Designing a nanobody against the BapA prefix-like domain

The starting design is a 112-residue nanobody that sits, mostly by its CDR2 loop, against strands and loops of a BapA prefix-like domain-containing protein from the Acinetobacter calcoaceticus/baumannii complex. All structures and binding effects here are predictions from computer-generated interfaces, not measurements.

Target sequence: MVQVSLMANNASKNNTVDINVGQTKNIVVNPKEVAKIDINPEKISSITREGNSAIVHLKDGTEIVLENYFISENPQILFK

Starting nanobody: EVQLVESGGGLVQAGGSLRLSCVASGITIKGKEMAWYRQPPGNERDWVATIIRIFGMYADSVKGRFTVSRDNAKNTLYLQMNSLEPEDTATYYCWDSKNRIWGQGTLVTVSS

Computed backbone of the complex, before any changes:
Amino acid sequence: MVQVSLMANNASKNNTVDINVGQTKNIVVNPKEVAKIDINPEKISSITREGNSAIVHLKDGTEIVLENYFISENPQILFK
Amino acid sequence: EVQLVESGGGLVQAGGSLRLSCVASGITIKGKEMAWYRQPPGNERDWVATIIRIFGMYADSVKGRFTVSRDNAKNTLYLQMNSLEPEDTATYYCWDSKNRIWGQGTLVTVSS
């Protein structure tokens, strides 16, 4: 299970998404949000780009699709 | 104070190579998202490459020719540019996503 939190600058509210092992999950990142993927980076196989999305590929087959990442005002991905 | 300083630009013939450097001061770049952008004359700034940890991502136009890397001991980001084409002519900027800081830029001119 992988948790992704979307954090806005005002930090009063974080949206979280839980992702099961082997799942492909599409998560829209709003322009001022930063995504935190609550995993050890050693579990990452690769990070790739498709269109404006960043796709984080985990070694266990899980794929986290951060939609609009490359058109974000603050493109950043945080890890544990 | 946080500062990014690019260097290594210049005039090069098509098919040639250059390595750009971006030296960071006031911050540590280890493990952080850093990027290269370029601005061709009279055009908007375009994304070139991003490094997150050890993972490099590249624009389609430079994939296979450019390699982003870093030397944590020197606090320096690199862009190795091979098989340069006239379309690669631009001012190249490094970018620090965490601190939202651009460097001053280094001009690369590729002639035929």
């Amino acid at each position: 299970m992988v948790q992704v939190s979307l954090m806005a600058n005002n930090a009063s509210k974080n949206n979280t998404v839980d992702i099961n092992v082997g799942q492909t999950k599409n998560i829209v990142v709003n322009p001022k949000e930063v995504a935190k993927i609550d995993i050890n980076p050693e579990k990452i196989s690769s990070i790739t780009r498709e269109g404006n999305s960043a796709i984080v590929h985990l070694k266990d087959g899980t794929e986290i699709v951060l939609e609009n990442y490359f058109i974000s005002e603050n493109p950043q991905i945080l890890f544990k | 104070e946080v500062q990014l300083v690019e260097s290594g630009g210049g005039l090069v013939q098509a098919g040639g190579s250059l390595r750009l450097s971006c030296v960071a001061s006031g911050i540590t770049i280890k493990g952080k998202e850093m990027a290269w952008y370029r601005q061709p004359p009279g055009n908007e700034r375009d994304w070139v490459a991003t490094i997150i940890r050890i993972f490099g991502m590249y624009a389609d136009s430079v994939k296979g020719r450019f390699t982003v890397s870093r030397d944590n001991a020197k606090n320096t980001l690199y862009l190795q540019m091979n098989s340069l084409e006239p379309e690669d002519t631009a001012t190249y900027y490094c970018w620090d996503s965490k601190n939202r800081i651009w460097g001053q830029g280094t001009l690369v001119t590729v002639s035929s």

Numbering is sequential along each chain, and residues are the nanobody's unless called the target's. In CDR2, Ile52, Arg53, Phe55 and Met57 cover a largely hydrophobic target surface that includes Pro41, Ile44, Ile47, Ile77 and Phe79. Framework Trp47 rests on target Arg49 and Phe70, and Glu33 in CDR1 hydrogen-bonds to target Tyr69. Each variant is made from, and compared with, the best design so far.

1. Ile52 lies against target Ile47, Ile77 and Phe79, while Arg100 in CDR3 grazes target Asn74. What happens to predicted binding in the I52R+R100V variant? It likely goes down, and no reliable pose emerges. Burying a charge among hydrophobic side chains is a plausible cause, but the two edits cannot be separated.

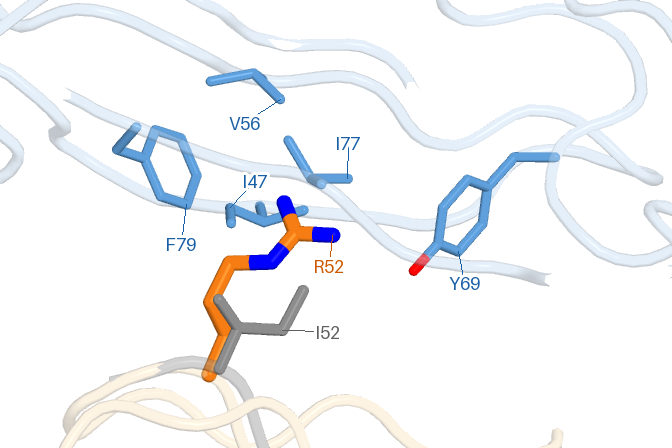
I52R laid onto the earlier design's pose near target Ile47, Ile77 and Phe79, with the old side chain gray, the new one orange and target residues blue. Each close-up shows one of several predicted models, with close polar atoms joined by dashes; the text follows the consensus of the predictions, so the two can differ.

2. Phe55 stretches along target Ile44, Ser45, Ser46 and Ile47. Is F55Y predicted to be a gain-of-affinity substitution? No, it is expected to reduce affinity, and its placement becomes uncertain. Tyrosine adds only a hydroxyl, which may find neither room nor a partner here.

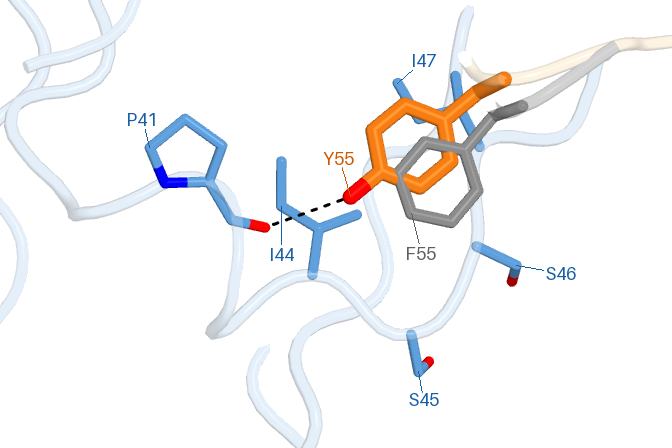
F55Y beside target Ile44, Ser45, Ser46 and Ile47.

3. In CDR1, Lys32 has no stable target contact, and Glu33 bonds to target Tyr69. Does K32I+E33D make this a weaker binder in the model? No, a far stronger one, and it becomes the best design so far. Ile32 only brushes target Gln76. Asp33 keeps its bond to target Tyr69 and adds hydrogen bonds involving target Gln76 and the Ile77 backbone, while Gly31, Thr50 and Ser97 also gain contacts. The shorter acid may let the loop settle closer, though neither edit is tested alone.

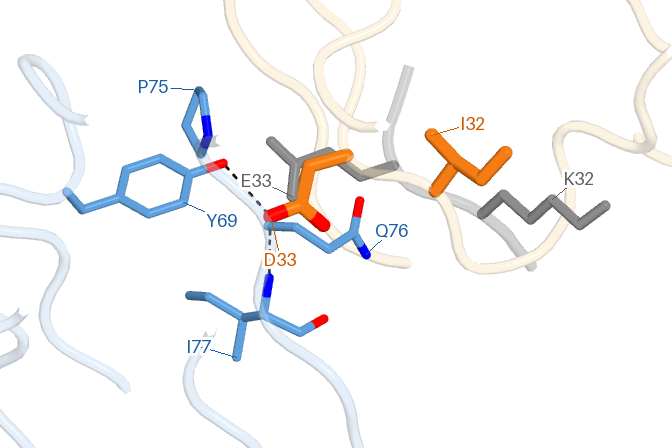
K32I+E33D with target Tyr69, Pro75, Gln76 and Ile77.

4. Arg100 now leans on target Glu73 and hydrogen-bonds to its backbone. Would the R100F variant be a stronger or a weaker candidate for binding? Much weaker, the prediction suggests, with no dependable docking. A phenyl ring can neither donate that bond nor complement the nearby acid, which probably explains the loss.

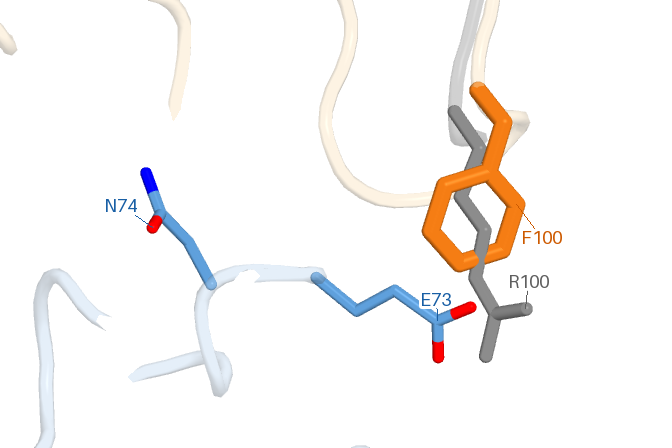
R100F near target Glu73 and Asn74.

5. Arg53 contacts target Pro41 and Phe79. What happens to computed binding in the R53Y variant? It likely goes up, and the edit is carried forward. Tyr53 touches only target Pro41, while Arg100 trades its packing on target Glu73 for a hydrogen bond to target Asn74. Aromatic rings often stack well on proline, which may be the advantage.

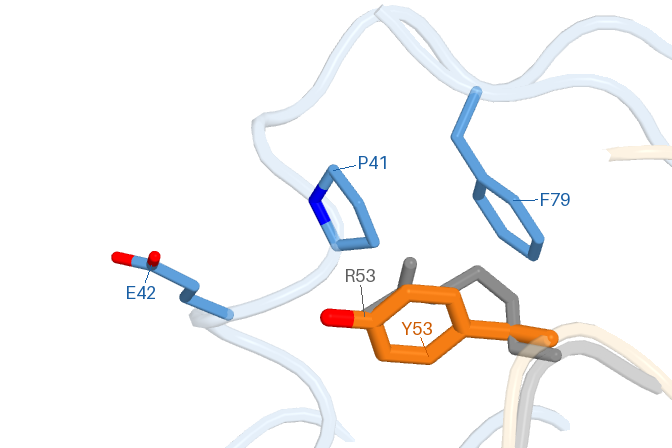
R53Y with target Pro41, Glu42 and Phe79.

6. Ser97 in CDR3 sits on target Pro75 and hydrogen-bonds to its backbone. Is S97L a gain-of-affinity substitution? No, predicted affinity falls. Leu97 still meets target Pro75 but cannot make the bond, and Arg100 loses hold of target Asn74, although Tyr53 reaches target Phe79. Either the added bulk or the missing hydroxyl could be responsible.

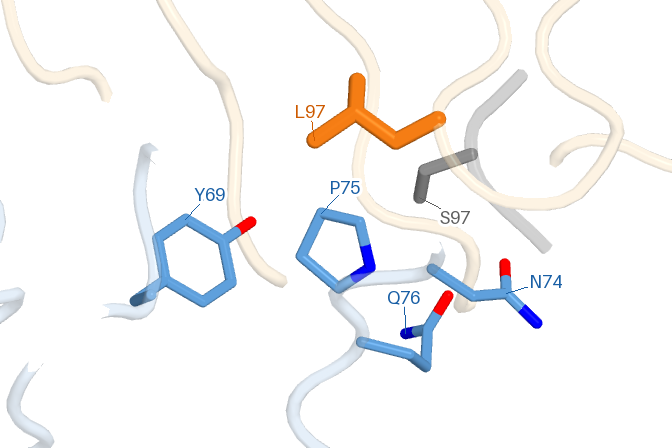
S97L among target Tyr69, Asn74, Pro75 and Gln76.

7. Ile32 makes glancing contact with target Gln76. Does I32T make the nanobody a weaker binder? No, modelled binding is about the same, and Ile32 stays. Thr32 is just as peripheral, and CDR3 contacts shift a little, so this position seems not to need a hydrophobic side chain.

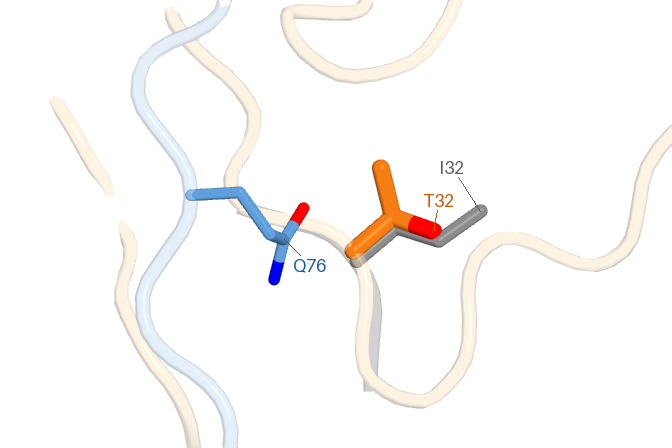
I32T beside target Gln76.

8. Gly56 in CDR2 scarcely reaches target Ile47. Would the G56N variant be a stronger or a weaker candidate? Far weaker, by prediction. Asn56 makes the same faint contact, so local packing does not explain the drop. Elsewhere, Gly31 and Arg100 lose hydrogen bonds to target Gln76 and Asn74, respectively. Perhaps the loop needs glycine's backbone freedom to seat the nanobody.

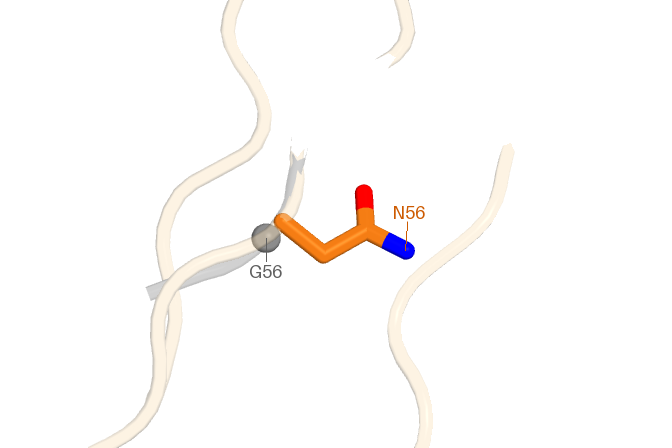
G56N, with no target residue close enough to be drawn.

9. Back at Ser97, which packs and bonds at target Pro75, what happens to predicted binding in the S97A variant? It likely stays put, and serine is retained. Ala97 keeps the packing without the hydrogen bond, and Arg100 loses its bond to target Asn74. Both bonds therefore look dispensable, which points to bulk as leucine's problem.

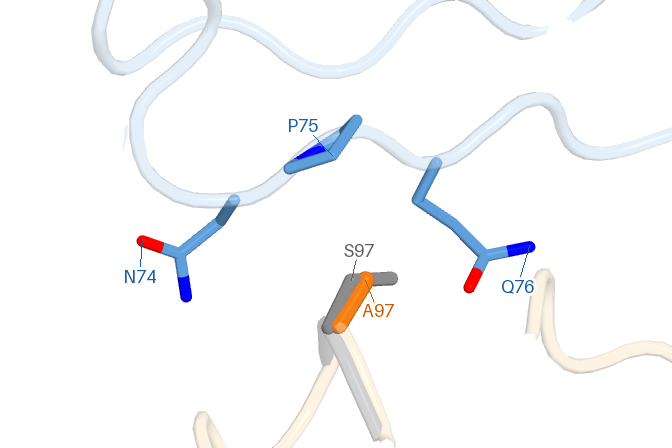
S97A near target Asn74, Pro75 and Gln76.

10. Ile52 now nestles among target Ile47, Tyr69, Ile77 and Phe79. Is I52Y a gain-of-affinity substitution? No, computed affinity drops sharply, and the model finds no convincing complex. A long, rigid ring is probably too large for this hydrophobic pocket.

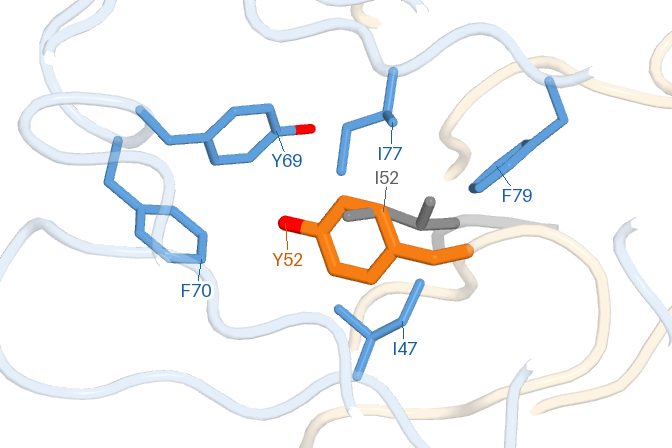
I52Y among target Ile47, Tyr69, Phe70, Ile77 and Phe79.

11. Asp33 hydrogen-bonds to target Tyr69, Gln76 and the Ile77 backbone, next to the pocket that Ile52 fills. Does D33S+I52L make this a weaker binder? Yes, it is predicted to be far weaker. Ser33 keeps only the bond to target Tyr69, and Leu52 gives up target Ile47 and Phe79 while picking up target Gln76. Gly31 and Phe55 lose contacts too. Both sites appear disturbed, so neither edit can take the blame alone.

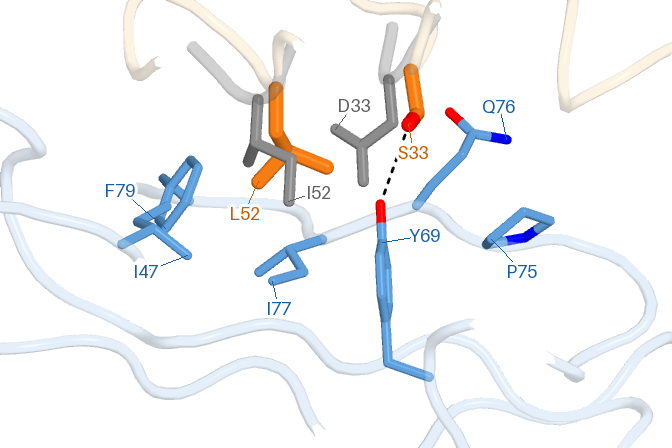
D33S+I52L with target Ile47, Tyr69, Gln76, Ile77 and Phe79.

12. Take Asp33 by itself, with its bonds to target Tyr69, Gln76 and Ile77. Would the D33K variant be a stronger or a weaker candidate? Much weaker in the model, which cannot place it with confidence. Lysine is long, positive and a hydrogen-bond donor, so it presumably cannot replace a compact acceptor.

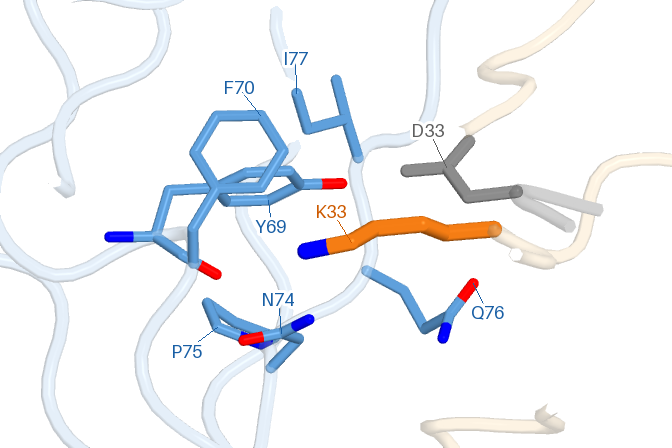
D33K near target Tyr69, Gln76 and Ile77.

13. Ile32 still just skims target Gln76. What happens to modelled binding in the I32M variant? It likely holds steady, and the edit is not adopted. Met32 touches no more than isoleucine does, while Asp33 gains packing on target Tyr69 and Arg100 loses its bond to target Asn74. Three different side chains faring alike suggests a permissive edge position.

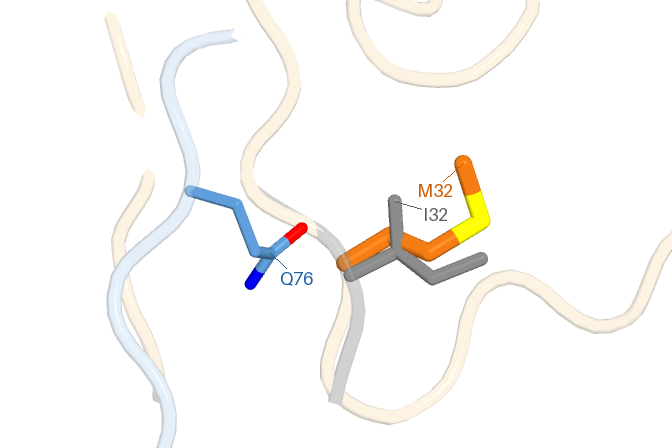
I32M beside target Gln76.

14. Met57 in CDR2 lies over target Ile47 and Thr48. Is M57V a gain-of-affinity substitution? Yes, predicted affinity improves, making this the best design so far. Val57 keeps both contacts and adds target Arg49. Tyr53, Trp95 and Ser97 gain contacts, while Phe55 and Arg100 each give one up. A short, branched side chain may sit more snugly on this strand than flexible methionine.

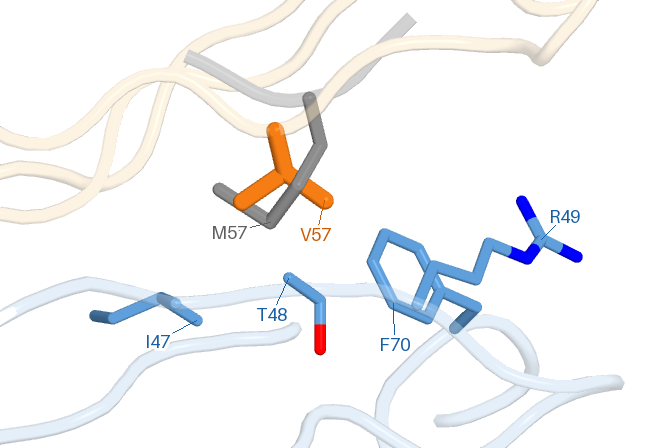
M57V against target Ile47, Thr48, Arg49 and Phe70.

15. Ile52 remains in contact with target Ile47, Tyr69, Ile77 and Phe79. Does I52M make the nanobody a weaker binder? Yes, computed binding is far weaker. Met52 loses target Ile77 and Phe79, and CDR3 loosens from target Asn74 and Pro75. Hydrophobicity alone seems insufficient, and the pocket probably favors isoleucine's branched shape.

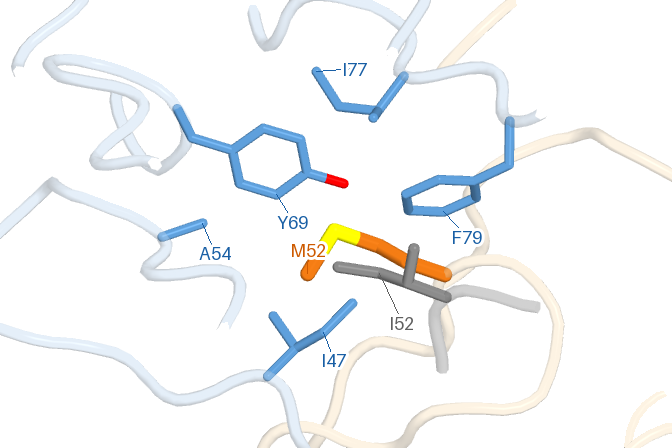
I52M among target Ile47, Tyr69, Ile77 and Phe79.

16. Ile32 brushes target Gln76, while Ser97 rests on target Pro75 and hydrogen-bonds to both it and target Asn74. Would the I32V+S97R variant be a stronger or a weaker candidate? Far weaker, the model indicates. Val32 stays marginal, Arg97 keeps the packing but neither bond, and Trp95, Lys98 and Arg100 all lose contacts. Given the tolerance at position 32, crowding by arginine is the likelier cause, though it is not isolated.

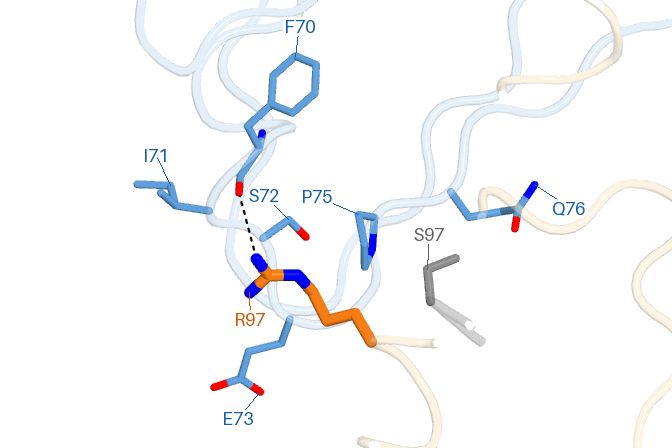
S97R near target Phe70, Glu73, Pro75 and Gln76.

The best design overall is variant 14, carrying K32I+E33D+R53Y+M57V. It has a confidently modelled interface and is predicted to bind far better than the start.

Final nanobody: EVQLVESGGGLVQAGGSLRLSCVASGITIKGIDMAWYRQPPGNERDWVATIIYIFGVYADSVKGRFTVSRDNAKNTLYLQMNSLEPEDTATYYCWDSKNRIWGQGTLVTVSS

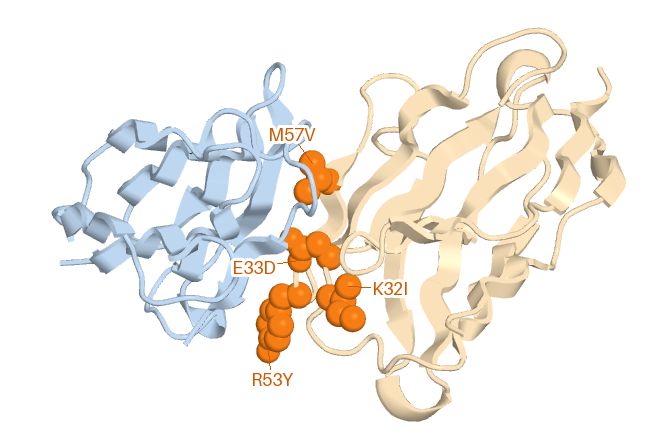
The final complex, with the target pale blue, the nanobody pale orange and side chains that differ from the start as orange spheres.

So what does this target want? On its hydrophobic surface, the predictions favor a closely fitted CDR2: isoleucine in the pocket at 52, tyrosine at 53 against target Pro41, phenylalanine at 55, glycine at 56 and compact valine at 57, flanked by framework Trp47. Along the target's stretch from Tyr69 to Ile77, they favor a short acid at 33, a small residue at 97 and arginine at 100, while position 32 accepts several side chains. They argue against enlarging or reshaping Ile52, adding a hydroxyl to Phe55, putting asparagine at 56, reversing the charge at 33, crowding 97 or swapping Arg100 for a hydrophobic ring.